The target was a T-box domain-containing protein from Bilateria: MFPTVRVSFSGVQPDARYIVLLDIVPVDNKRYRYAYHRSSWLVAGKADPPSPARLYAHPDCPFTGDQLRKQVVSFEKVKLTNNEMDKQGHIVLNSMHKYQPRIHLVKRRHNAPNVPVNDLEAEQFRTYVFPETVFTAVTAYQNQLVSAREQISRM

The starting design was a 90-residue minibinder: EIHVKLLVDHDIDAKKASEEEIQQGVVMIRNFILAYFEGPEKDMLLNLLRRYVKSKSKKEKERLFKKIEKKVRKRAKELGKDIRIKVKNF

Predicted complex (target, then binder):
């Protein structure tokens, strides 16, 4: 199960405008399998080719800094899929691969147009990583097979 | 300076919680243990968590959860992390 990422912010500029983004990136170049007799993940080979990265903007963006200070930003609505043909804006992941969620805080310039962030490197941003959010992606079927030993994220 | 805190919040009523809510909480606790404990203490906590998940006894589940909660809360305090882990009505 993908751990729902919930974050709070302090030290932001109250009057500034912010966008909070999530992406999910591979941790390594490995494909895994679950060994039931060992109750552990084992390397099964090299990673499959990754899908293009997607940035997921929190639906309540833009936030003022004052709004960010007063609330918890939750990514509970984000959907994961292994369908590379997905048209619904879900984050596309490879099953049986290990991933790290990342939180990007983008500070918009005062007069910037209210348009989506498509290129993070063109923005003023900071990235936050929490090791406890690392997960192995599995389908609902695969999760059923593993759940007696270990809970993992499912799609 | 900007500070960002990940909220580890697993405050559920075990009689009312969905299976998914329960699983989400277990995943968060397990990942916290993997990230921030080492050696024999990590192994012990993971064993307690596995036994908690598998147990069908309300008394045993409560006992195991309290042991896990105590250690996790202490470690979170040492790390300056804000964590809420509560289970009621086992």

The binder's first strand paired with a target strand through backbone hydrogen bonds to Arg6, Ser8 and Ser10, placing binder Val4 and Leu6 against a largely hydrophobic surface around target Phe130. Its first helix ran past target Met1, Pro3 and Glu132. All structures and binding outcomes described here were computed rather than measured.

The first design, V27D, was predicted to bind far more tightly than the start. Valine at this position in the binder's first helix had only grazed target Met1 and Pro3, whereas aspartate hydrogen-bonded to target Trp41. The pose shifted, bringing binder Glu19 against target Tyr36, and binder Glu20 against target Tyr34 and Val138. A carboxylate is a good acceptor for tryptophan's ring NH, so the new bond may have helped seat the helix. This became the working design.

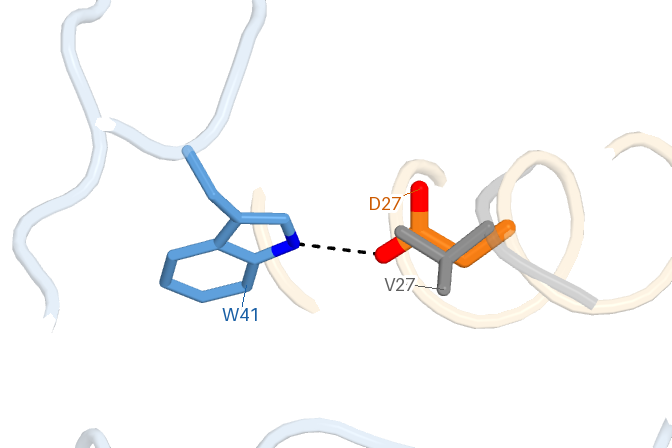
V27D beside target Trp41, with the old binder laid onto the new pose, the old side chain gray, the new one orange and target residues blue. Throughout, dashed lines are the polar contacts of just the one model drawn; the discussion ignores those that don't recur across predictions.

Versus the working design, H10I was predicted to bind worse. Histidine in the binder's first strand had rested against target Pro3, but isoleucine found no steady partner, and binder Glu20 lost target Val138. Greater hydrophobicity apparently offered little without a surface to cover. His10 stayed.

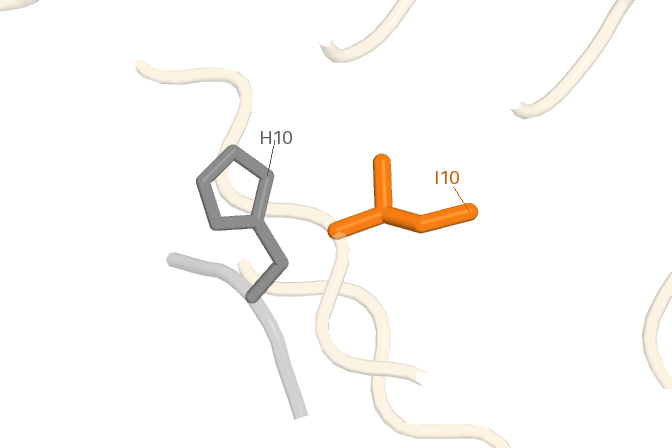
H10I, with the old binder laid onto the new pose and no target residue near enough to draw.

Swapping in K5E/E19D/I83V left a far weaker predicted binder. On the first strand, Glu5 kept the backbone bond to target Ser8 and added another hydrogen bond to it. In the helix, Asp19 still met target Tyr34 and Tyr36, while second-strand Val83 lost only a glancing contact with target Glu132. These small differences did not explain the drop, and none of the replacements was kept.

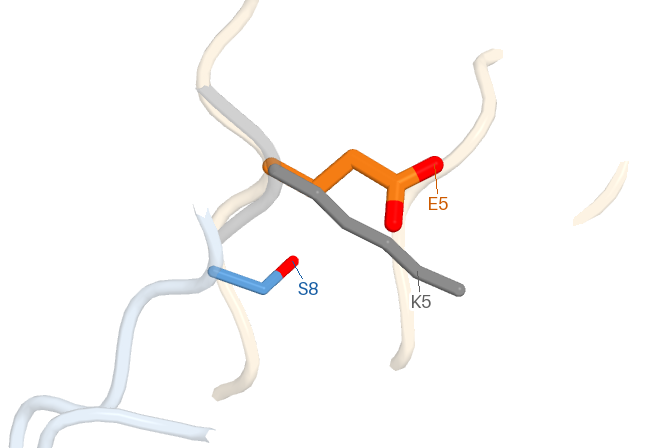
K5E beside target Ser8.

V4H/L7I/D27W gave much looser modelled binding and was discarded. The binder could not be placed reliably, so only the old contacts offered clues. Binder Val4 had sat among target Val7, Phe9, Tyr128 and Phe130, an awkward setting for polar histidine. Binder Leu7 had covered target Arg6, Val7 and Val72, and Asp27 had supplied the bond to target Trp41. Any of the three replacements could have contributed.

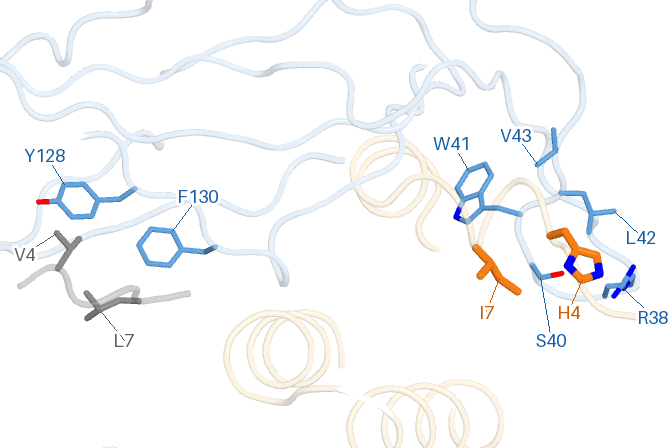
L7I and V4H laid onto the earlier design's pose, with target residues including Trp41, Tyr128 and Phe130.

Against the working design, E19P was expected to bind better. Proline lay against target Tyr34 and Tyr36, just as glutamate had, so new partners did not account for the gain. Its ring stacks well on aromatic faces, and its restricted backbone suits the beginning of a helix, either of which may have helped. Pro19 was carried forward.

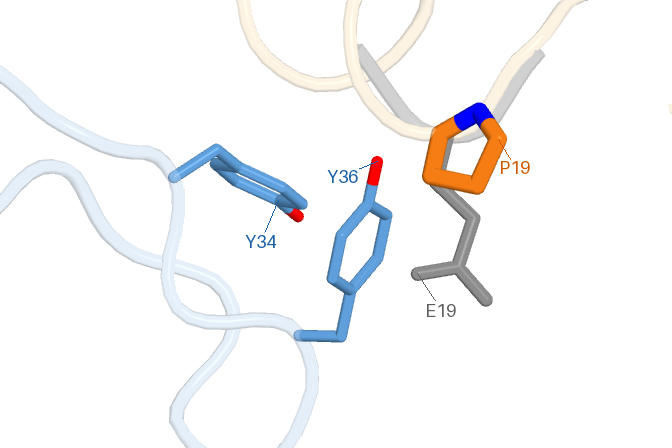
E19P beside target Tyr34 and Tyr36.

Introducing V4L weakened predicted binding. Leucine reached the same target residues, Val7, Phe9, Tyr128 and Phe130, but binder Leu6 lost target Thr133 and binder Leu7 lost target Val72. Leucine lacks the beta-branching that favors strands, and its different shape may have nudged the neighboring residues out of place. Val4 was retained.

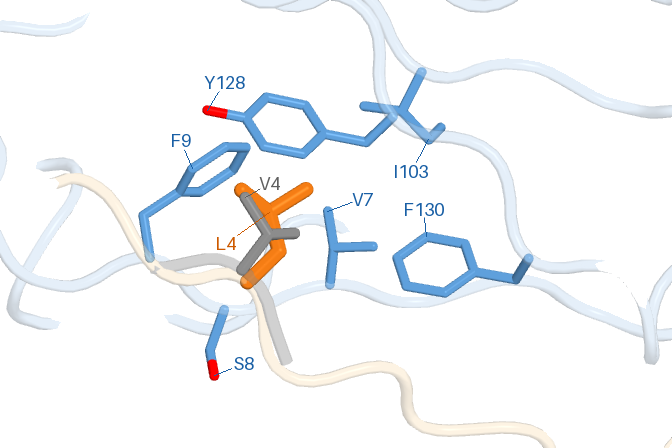
V4L among target Val7, Phe9, Ile103, Tyr128 and Phe130.

M28F was computed to bind more tightly than the working design. Methionine in the binder's helix had contacted target Pro3 alone; phenylalanine also reached target Phe2, Glu132 and Thr133. The broad, rigid ring plausibly bridged two stretches of the target that the flexible methionine had not. Phe28 joined the working design.

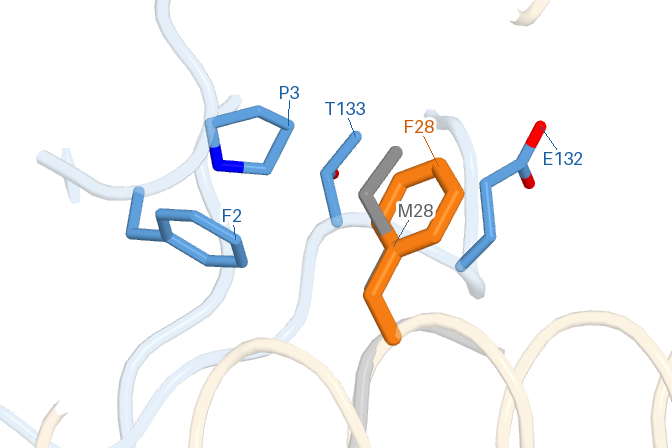
M28F with target Phe2, Pro3, Glu132 and Thr133.

Compared with that design, L7T/H10V/K81A bound worse in the prediction. Binder Thr7 kept its backbone bond to target Arg6 but gave up leucine's packing against target Arg6, Val7 and Val72. Val10 lost histidine's contact with target Phe2, and Ala81, in a binder loop, lost the salt bridge to target Glu132. Elsewhere, binder Phe28 slipped off target Pro3, although binder Asp9 gained a salt bridge to target Arg6. Shortening three side chains probably removed too much contact, though their separate costs were unknown. All were dropped.

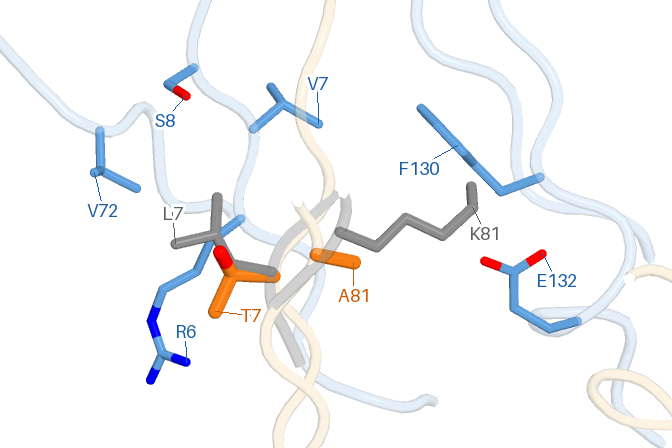
L7T and K81A with target residues including Arg6, Val7, Val72 and Glu132.

Swapping in H10I/I12L/E21I made a stronger predicted binder. On the first strand, Ile10 touched target Pro3 as well as Phe2, and Leu12 reached target Phe2 where isoleucine had lacked a steady partner. In the helix, Glu21 had brushed target Ala140, and Ile21 only skimmed it and target Val138. H10I alone had fared worse earlier, so its effect may have depended on its neighbors, now including Phe28 and Leu12, or the other replacements may have outweighed it. All three were carried forward.

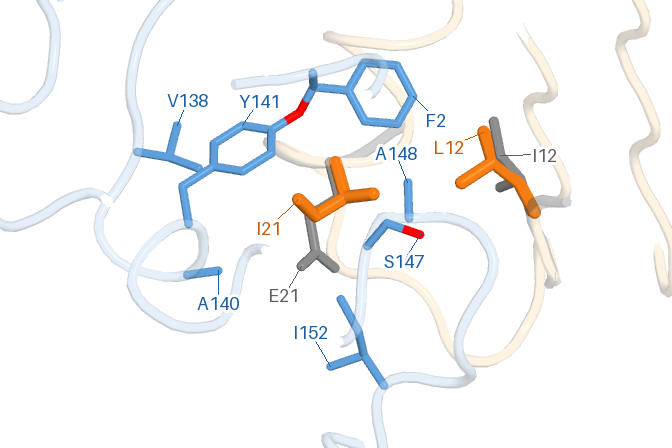
E21I and I12L with target residues including Phe2, Val138 and Ala140.

P19F came out looser in the modelling. Phenylalanine kept proline's partners, target Tyr34 and Tyr36, while binder Asp9 gained a salt bridge to target Arg6 and binder Gln23 a hydrogen bond to target Tyr34. However, binder Ile10 and Leu12 both lost target Phe2, and Ile10 also lost target Pro3. The extra polar contacts seemingly did not repay that hydrophobic packing, and Pro19 stayed.

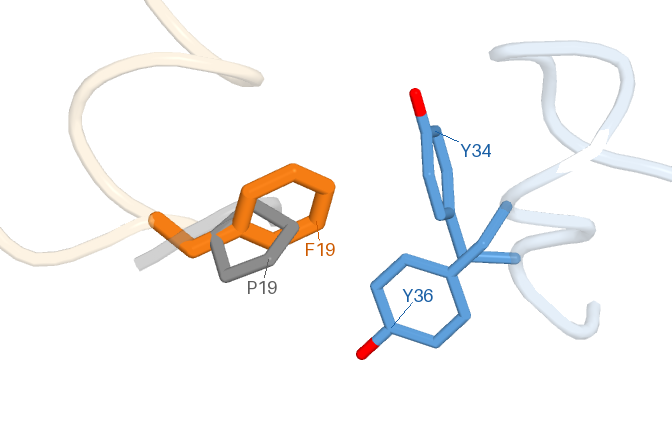
P19F beside target Tyr34 and Tyr36.

Versus the working design, I2N was predicted to bind about equally well. This loop residue near the binder's amino terminus traded target Val12 and Leu105 for target Arg126, suggesting that its hydrophobic contacts were dispensable. With no clear gain, Ile2 remained.

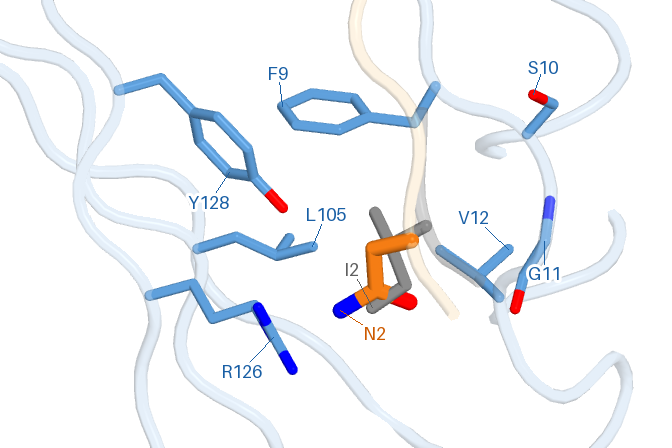
I2N with target residues including Val12, Leu105 and Arg126.

Putting in I2L/H3W/F32H left predicted binding far weaker. The binder adopted a different pose. Its Leu2 had left target Val12 and Leu105 and only grazed target Val134, while Trp3 lay against target Phe135 without histidine's backbone bond to target Ser10. In the helix, His32 lost phenylalanine's contact with target Glu132. Disrupted strand pairing was a plausible cause, but no single replacement could be blamed, and none was kept.

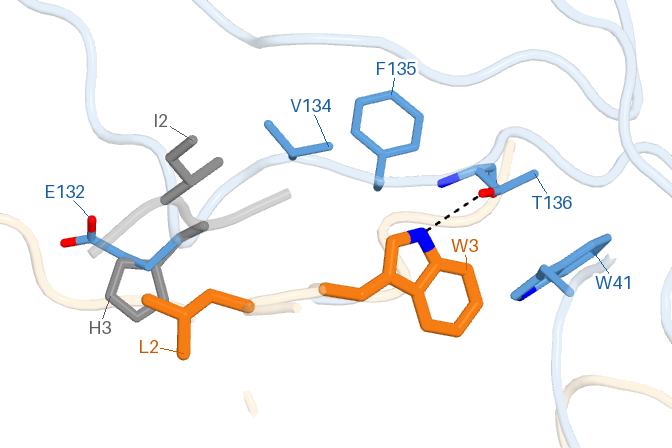
H3W and I2L near target Trp41, Val134 and Phe135, with the old binder laid onto the new pose.

I2M/L7K/F28Y was modelled as binding far more loosely. Binder Met2 kept isoleucine's partners and added target Arg126, but Lys7 lost target Val7 and Tyr28 lost target Pro3. The pose shifted, separating binder Leu6, Val8 and Ile10 from target Thr133, Pro3 and Phe2, respectively. A positive charge beside target Arg6, or a hydroxyl added to a closely packed ring, might have been responsible. The working design was unchanged.

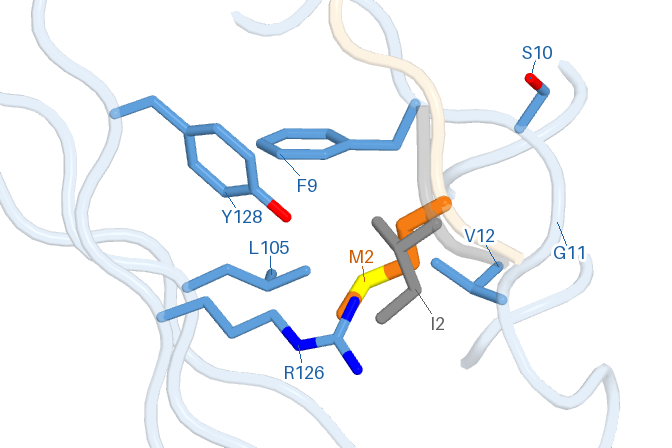
I2M with target residues including Val12, Leu105 and Arg126.

Relative to the working design, V4I was expected to bind about as well. Isoleucine kept valine's contacts with target Val7, Phe9, Tyr128 and Phe130. Binder Leu6 lost target Thr133, as with V4L, but binder Leu7 held on to target Val72. Because isoleucine and leucine are the same size, the comparison suggested that branching mattered more than volume, although the two were tried in different backgrounds. Val4 stayed.

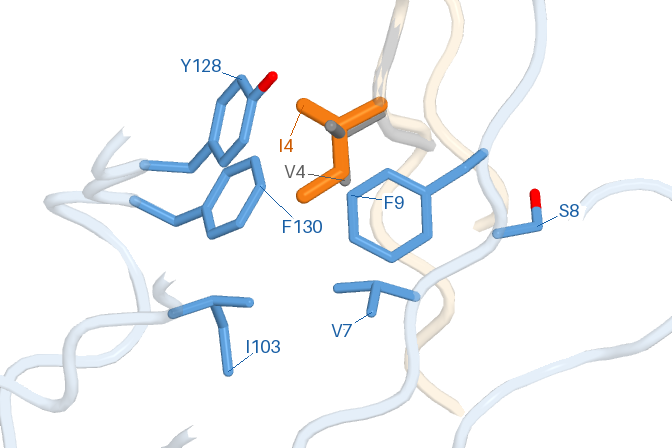
V4I among target Val7, Phe9, Ile103, Tyr128 and Phe130.

Swapping in Q24E left predicted affinity about the same. This helix residue kept its contact with target Phe2 and its hydrogen bond to the backbone of target Thr136, while packing against Thr136 in place of Val138. Similar shape seemed to matter more than charge, and Gln24 was retained.

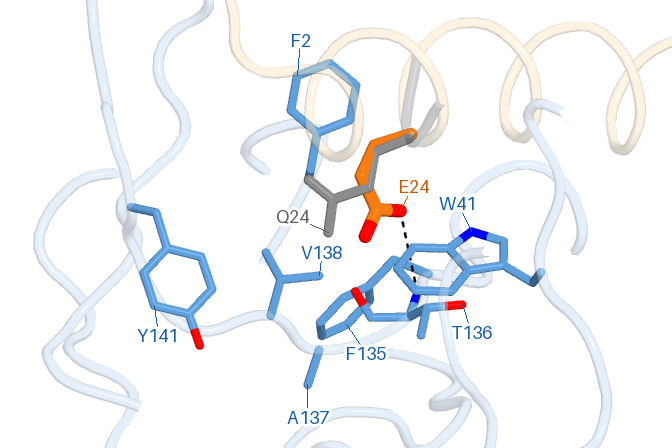
Q24E with target residues including Phe2, Thr136 and Val138.

The best design overall carried H10I/I12L/E19P/E21I/V27D/M28F, had a confidently modelled interface and was predicted to bind far better than the start: EIHVKLLVDIDLDAKKASPEIIQQGVDFIRNFILAYFEGPEKDMLLNLLRRYVKSKSKKEKERLFKKIEKKVRKRAKELGKDIRIKVKNF

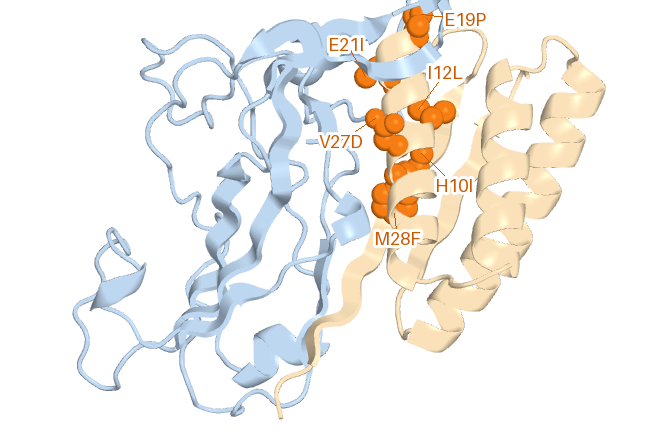
The final complex, with the target pale blue, the binder pale orange and side chains that differ from the start as orange spheres.

The predictions favored a binder whose positions 3, 5 and 7 paired through their backbones with target Ser10, Ser8 and Arg6. Along that strand, they favored beta-branched valine or isoleucine at 4, with leucines at 6 and 7 supplying further packing. Hydrophobic residues at 10 and 12 covered target Phe2 and Pro3, though their support came only from a combined change. On the helix, the preferred residues were proline at 19 against target Tyr34 and Tyr36, aspartate at 27 for target Trp41, and phenylalanine at 28 between target Pro3 and Thr133. Binder Asn31, Phe32, Tyr36 and Lys81 surrounded target Glu132, while binder positions 2 and 24 tolerated some variation. The predictions disfavored leucine at 4, phenylalanine at 19, and combinations that put polar side chains at 4 or 7 or disturbed the strand pairing.